The target is Filamin-A from Entomobryomorpha.

Target sequence: MIFATGRALREGTARGQNNFKLFVENPADELDVCLHLDVGIEGPGKSQLTTQNFGNGTISVNYRVAKEGPYIINVTYQGKHVAGSPFHIKVR

Starting binder: MIFTVESNTGRTRLSPSRYVDAYREFERNGGSREALIEILRRNLSEASARSLVELFIMVFARERAKAAAAAQ

The predicted pose of the binder on its target:
């Protein structure tokens, strides 16, 4: 089970750092999650995605986007959306 | 471990599993870690390519350990 949380799943800032977290409920799944996690962002401007984990069951996800507007973030594990995905983001 | 991707097309996707088949084929053919990192750098930063190779090494070490245990 993977949970996504953070304000950045609802709103973000153009040309800023926007971060949310994924929690891997069972730590034994962490390698499989790292391998089979799929994170996508779509919207009016170019974007950068970064994930980072430290082996503690938390994955930090950062996105940077060049333009204001509506974006969609998709987070899937093994092809299935995590709860709340797809996330509709308002970037200012 | 850190994995970064970017795109100029309005759509960016981070998907480590896309590279599993390339890694397995490269490993079977006896390639070096640095050569694989260089291939992955065509689309990834050096840090991301190294993280990805480390991930695959850990995953496949675990798979070998499972296979050995099942054979007992």
């Amino acid at each position: 089970m993977i949970f996504a949380t953070g304000r950045a799943l609802r709103e973000g800032t153009a040309r800023g750092q926007n971060n949310f977290k994924l929690f891997v409920e069972n730590p034994a799944d962490e390698l499989d999650v790292c391998l089979h996690l799929d994170v996508g962002i779509e919207g009016p401007g170019k974007s950068q995605l970064t994930t980072q984990n430290f082996g503690n069951g938390t994955i930090s996800v950062n996105y940077r986007v060049a333009k204001e507007g509506p974006y969609i973030i998709n987070v899937t594990y093994q092809g299935k959306h995590v709860a709340g995905s797809p996330f509709h983001i308002k970037v200012r | 471990m850190i994995f970064t991707v970017e795109s100029n097309t309005g759509r960016t996707r981070l998907s480590p599993s896309r590279y599993v088949d390339a890694y397995r084929e490269f490993e079977r053919n006896g390639g070096s870690r640095e050569a694989l990192i260089e291939i992955l750098r065509r689309n990834l930063s050096e840090a991301s390519a190294r993280s990805l190779v480390e991930l695959f090494i850990m995953v496949f070490a675990r798979e070998r350990a499972k296979a050995a245990a099942a054979a007992q």

All the structures and binding outcomes below are computed predictions, and none has been measured.

Round 1 makes the binder changes G10→D, T12→N, S15→M and M58→T. Loop residue G10 has a backbone hydrogen bond to target G43, while T12, on strand 2, bonds to target I41 and S47 and rests against L49. S15 grazes target L37 and D38, and M58, on helix 3, contacts target L31. The set is predicted to destabilize the complex severely. No reliable binding pose emerges, so the cause is uncertain, but the loop may need glycine's flexibility, and asparagine generally suits a strand less well than threonine.

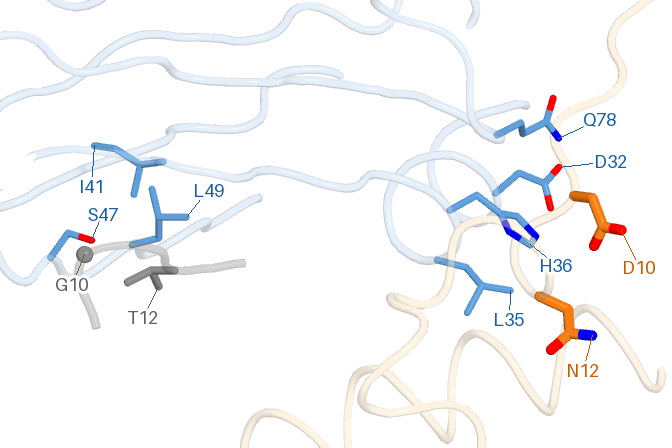
T12→N and G10→D laid onto the earlier pose near target I41, S47 and L49, with old side chains gray, new ones orange and target residues blue. Throughout, dashed lines are the polar contacts of just the one model drawn; the text counts only contacts that most of the models share.

Round 2 tries L14→Y and M58→Q on the starting binder. L14, on strand 2, pairs its backbone with target V39 and lies against L49, T50 and T51, while M58 touches target L31. Predicted affinity is lower. The model cannot place this variant with confidence. Tyrosine may be too bulky for leucine's space, or glutamine may be a poorer partner for the nonpolar target L31.

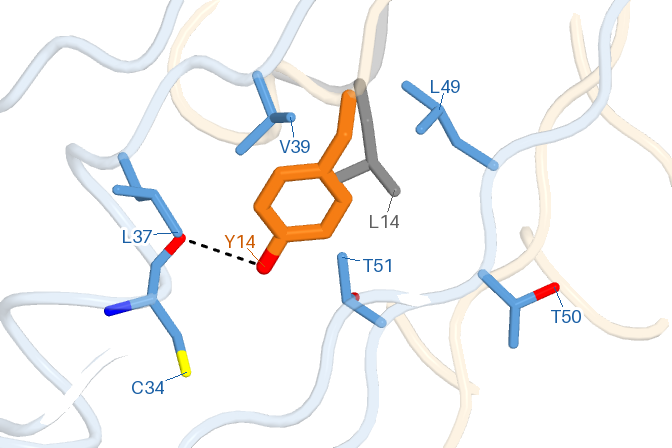
L14→Y among target V39, L49, T50 and T51.

Round 3 combines M1→Q, E6→P, L14→V and P16→Y. On strand 1, M1 bonds to the backbone of target N53 and E6 leans on target Q48. L14 sits against target L49 to T51, and P16, on helix 1, meets target L35. Together these are predicted to be very damaging, with no dependable pose. Proline is a plausible culprit, since it lacks a backbone NH and distorts strands, but the other changes could matter too.

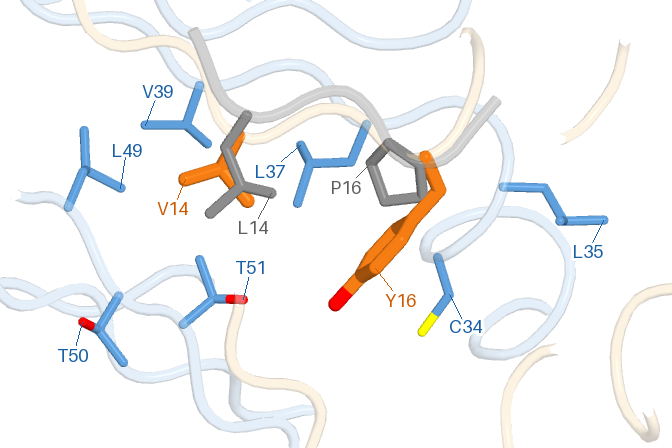
L14→V and P16→Y with target L35, V39, L49 and T51.

In round 4 the changes are F3→T, N8→Y, L14→N and S17→F. The backbones of F3, L14 and S17 bond to target T51, V39 and L35 respectively, and loop residue N8 just reaches target K46. Predicted affinity is far lower, and the binder's placement is uncertain. Asparagine at 14 would put a polar group into largely nonpolar surroundings, and a ring at 17 might crowd target L35.

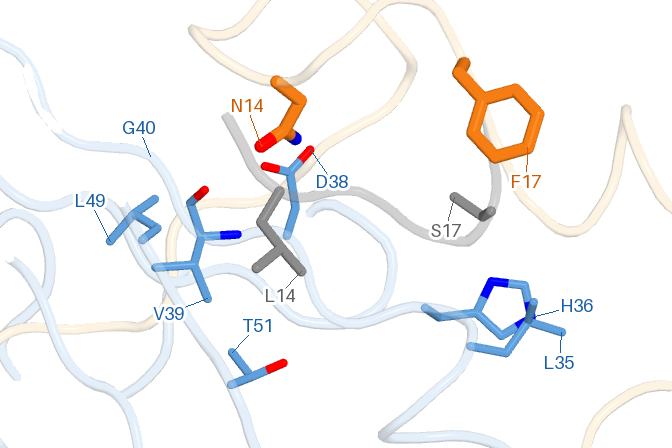
L14→N and S17→F laid onto the earlier pose, beside target L35, V39, L49 and T51.

Round 5 pairs L14→I with F56→V. L14 spans target V39 and the L49 to T51 stretch, and F56, on helix 3, contacts target L35. The pair is predicted to stabilize the complex and becomes the running best. I14 keeps leucine's contacts, while V56 has no lasting contact with the target. Target C34 now meets binder P16 in place of binder L55. Isoleucine's β-branched shape may favor the strand while preserving a similar volume, though its effect cannot be separated from that of V56.

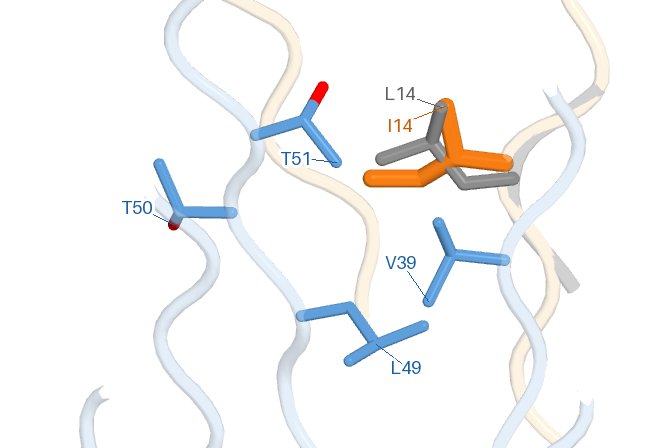
L14→I against target V39, L49, T50 and T51.

Round 6 introduces F3→V and E63→L. F3 pairs with the backbone of target T51, and E63, on helix 3, has no consistent partner on the target. The changes are predicted to be tolerated, with about the same affinity, and are not carried forward. V3 keeps the backbone bond, and L63 reaches target L31 and L35. Binder F60 gains target L35 and binder S15 gains target D38, but binder I2 and I14 lose target T50, and binder M1 loses target C34. These gains and losses may simply cancel.

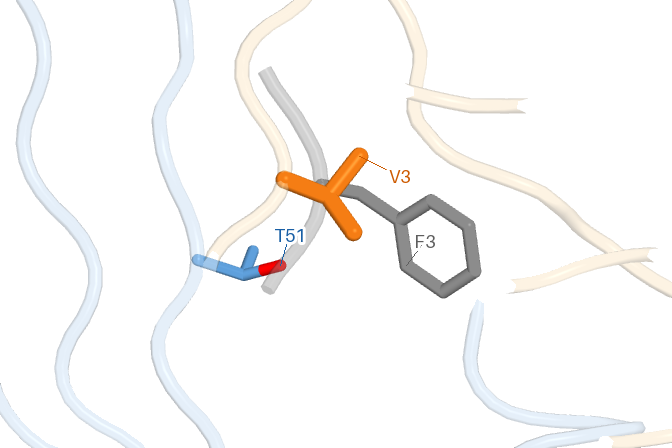
F3→V beside target T51.

Round 7 alters strand 2 with T12→Q and R13→Y. T12 hydrogen-bonds to target I41 and S47, and R13 forms a salt bridge with target D38. The prediction is a strongly destabilized complex without a trustworthy pose. Glutamine probably cannot reproduce the short reach of threonine's hydroxyl, and tyrosine has no positive charge to offer the aspartate.

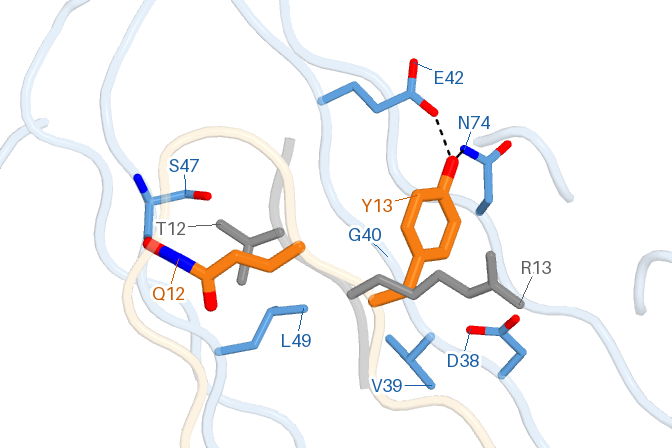
T12→Q and R13→Y near target D38, G40, S47 and L49.

Round 8 puts F3→L and V5→Y into strand 1, where the old residues pair with the backbones of target T51 and L49. This is predicted to be highly damaging, and no clear binding mode is found. Either new residue could make those backbone bonds in principle, so the trouble may lie in tyrosine's bulk or in how the strand sits against the rest of the binder.

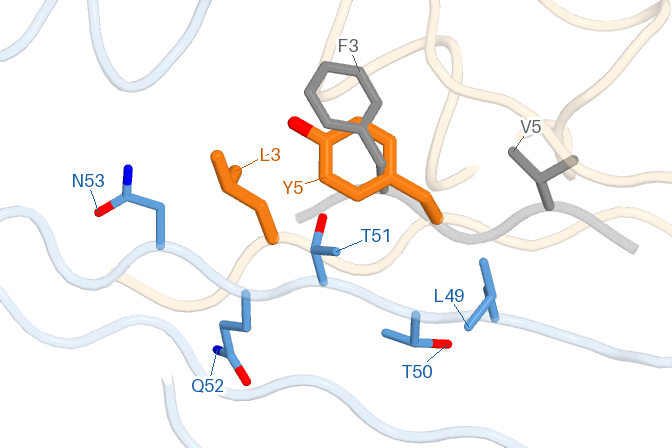
F3→L and V5→Y laid onto the earlier pose, along target L49 to N53.

Round 9 tests F3→W with L55→S. F3 bonds to target T51, and L55, on helix 3, rests on target L35. Predicted affinity falls sharply. The pose is too uncertain to read contacts from, but serine would give up a hydrophobic contact and could loosen the binder's fold, while tryptophan may be too large for its site.

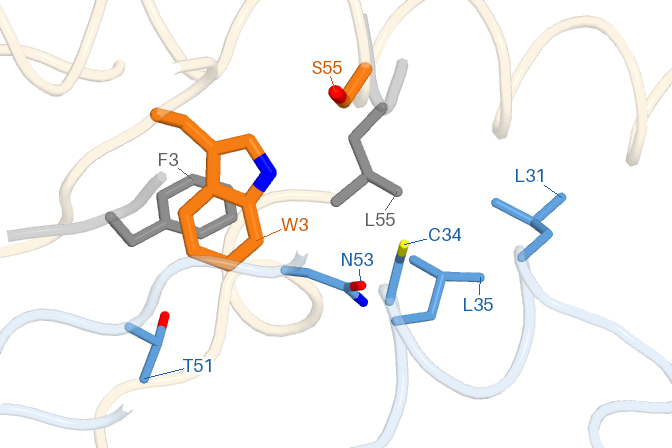
F3→W and L55→S laid onto the earlier pose, with target L31, L35, T51 and N53.

Round 10 brings M1→L and E6→L. M1 touches target C34 and bonds to the backbone of target N53, and E6 lies against target Q48. The two leucines are predicted to destabilize the complex greatly, leaving no convincing pose. The old contacts do not explain so large an effect, although a polar residue may be the better neighbor for target Q48.

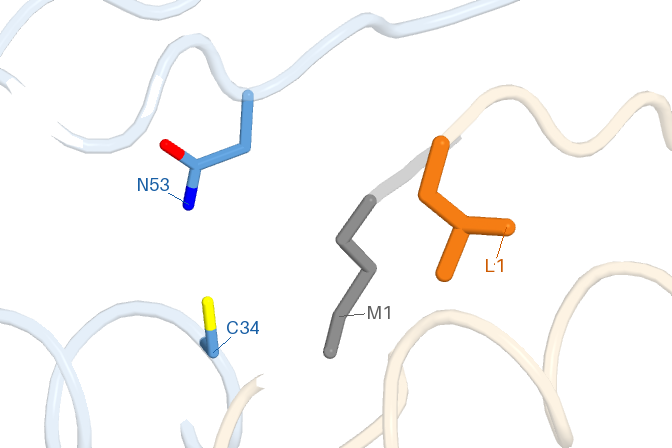
M1→L near target C34 and N53.

Round 11 revisits F3→V and E63→L, adding N8→D and K66→R. F3 pairs with target T51 and N8 brushes target K46, while E63 and K66 on helix 3 make no sustained target contact. The combination is predicted to be advantageous, and all four changes enter the running best. V3 keeps its backbone bond and L63 covers target L31 and L35, with the same surrounding shifts as in round 6. D8 forms a salt bridge with target K46, and R66 forms one with target D32 while lying against L31. Since V3 and L63 alone made little difference, the gain probably comes from one or both new charge pairs, perhaps with support from L63.

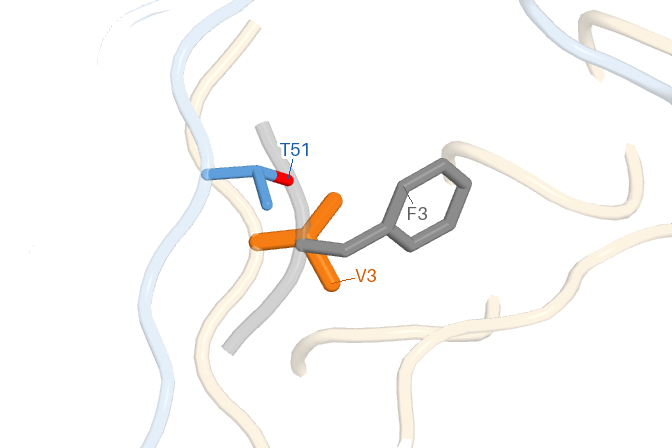
F3→V next to target T51.

Round 12 makes I14→F and L63→I. I14 bonds to target V39 and contacts L49 and T51, and L63 touches target L31 and L35. Predicted affinity is much lower. F14 retains the backbone bond and target T51 but loses L49, and I63 keeps only target L35. Binder D8 also stops packing against target K46, as does binder S17 against target L35. Both replacements are hydrophobic, which suggests that shape matters at one or both sites.

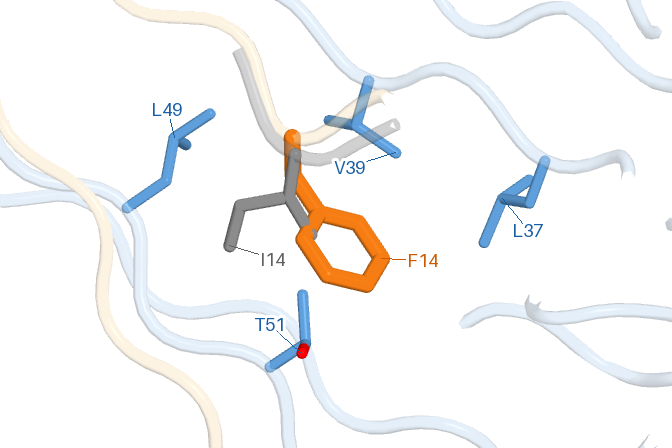
I14→F among target L37, V39, L49 and T51.

Round 13 consists of M1→H, V3→F, R13→K and P16→Q. M1 and V3 pair with target N53 and T51. R13 bridges to target D38 and lies over G40, and P16 lightly touches target C34, L35 and L37. The set is predicted to be severely damaging, and the model settles on no pose. Phenylalanine at 3 was compatible with earlier designs, so suspicion falls more on the others. Lysine keeps the charge but lacks arginine's flat hydrogen-bonding head, and losing proline may loosen the start of helix 1.

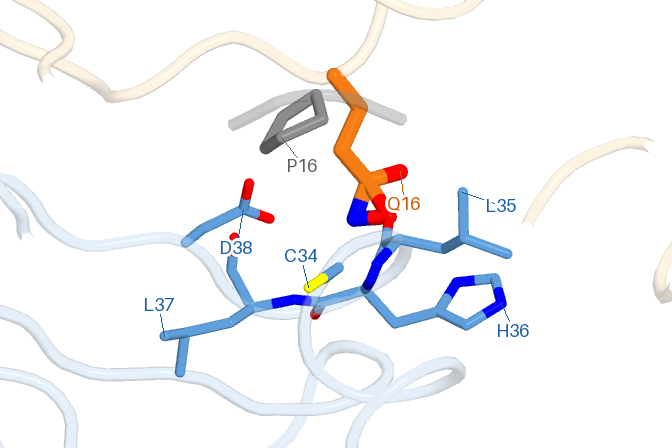
P16→Q beside target C34, L35 and L37.

Round 14 applies S7→H and G10→S on either side of the turn between the binder's strands. S7 and G10 make backbone bonds to target S47 and G43. A large destabilization is predicted. Both bonds survive, but binder T12 trades a hydrogen bond to target S47 for simple packing. That hints at a shifted turn, though such a small difference in contacts hardly accounts for the whole drop.

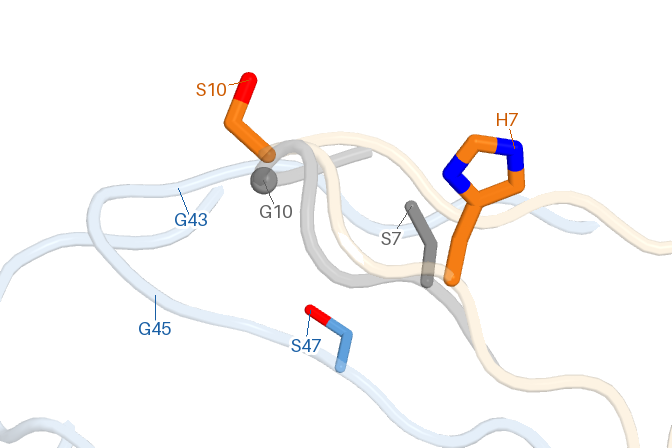
G10→S and S7→H with target G43, G45 and S47.

Round 15 tries V3→I and L63→R. V3 pairs with target T51, and L63 sits on target L31 and L35. Predicted affinity ends up far below that of the running best. I3 keeps the backbone bond, while R63 leaves the leucines for a salt bridge with target D32, and binder R66 loses its own bridge there. Packing shifts too, with binder P16 replacing S17 against target L35. The likely cost is that R63 gives up hydrophobic contact only to compete for an aspartate that already has a partner, though I3 may contribute.

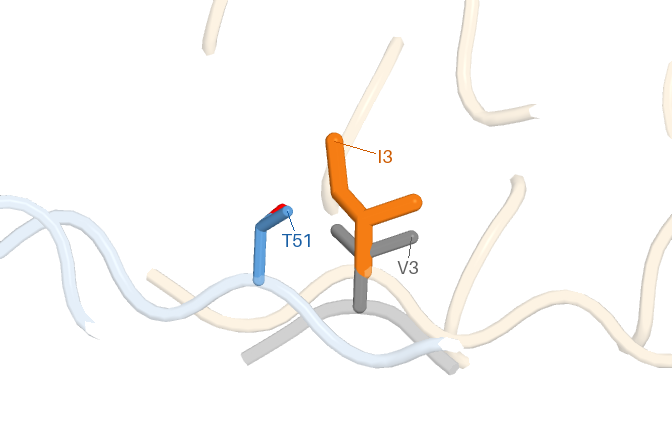
V3→I beside target T51.

Round 16 changes helix 1 with S17→A and V20→A. S17 bonds to the backbone of target L35 and nestles against that residue, while V20 has no regular target contact. The pair is predicted to stabilize the complex and becomes the running best. A17 keeps serine's contacts and A20 stays off the target, so the contacts do not explain the gain. Alanine's strong helix preference may steady this segment.

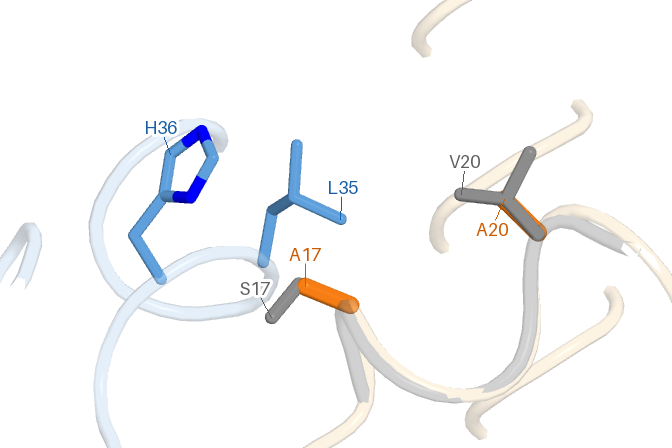
S17→A and V20→A near target L35 and H36.

The round 16 design is the best overall, with a predicted affinity far higher than the starting binder's. It carries F3→V, N8→D, L14→I, S17→A, V20→A, F56→V, E63→L and K66→R.

Final binder: MIVTVESDTGRTRISPARYADAYREFERNGGSREALIEILRRNLSEASARSLVELVIMVFARLRARAAAAAQ

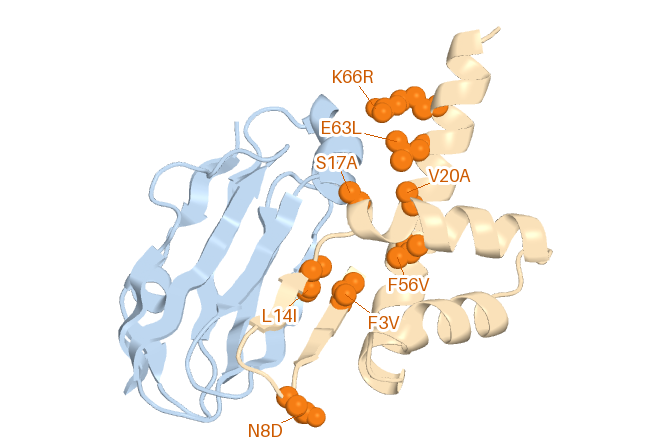
The final complex, with the target pale blue, the binder pale orange and side chains that differ from the start as orange spheres.

For this target, the predictions favor a binder hairpin that pairs with two target strands. Binder positions 1, 3, 5 and 7 follow target N53 back to S47, and positions 10, 12 and 14 follow target G43 back to V39. Because these are backbone bonds, side chains that preserve the hairpin's shape appear to matter: valine at 3 and 5, glycine at 10, threonine at 12 for target S47, and a medium aliphatic residue such as isoleucine at 14 for target L49 and T51.

Beside the hairpin, the predictions favor nonpolar cover for target L31 and L35, supplied by binder A17, V59, F60 and L63. They also favor complementary charges, with binder D8 near target K46, R13 at target D38 and R66 at target D32. They disfavor proline in strand 1, aromatic or polar residues at 14, larger residues at 10 and 12, and a competing positive charge at 63. Every round changes several residues together, so each single-position preference remains an inference.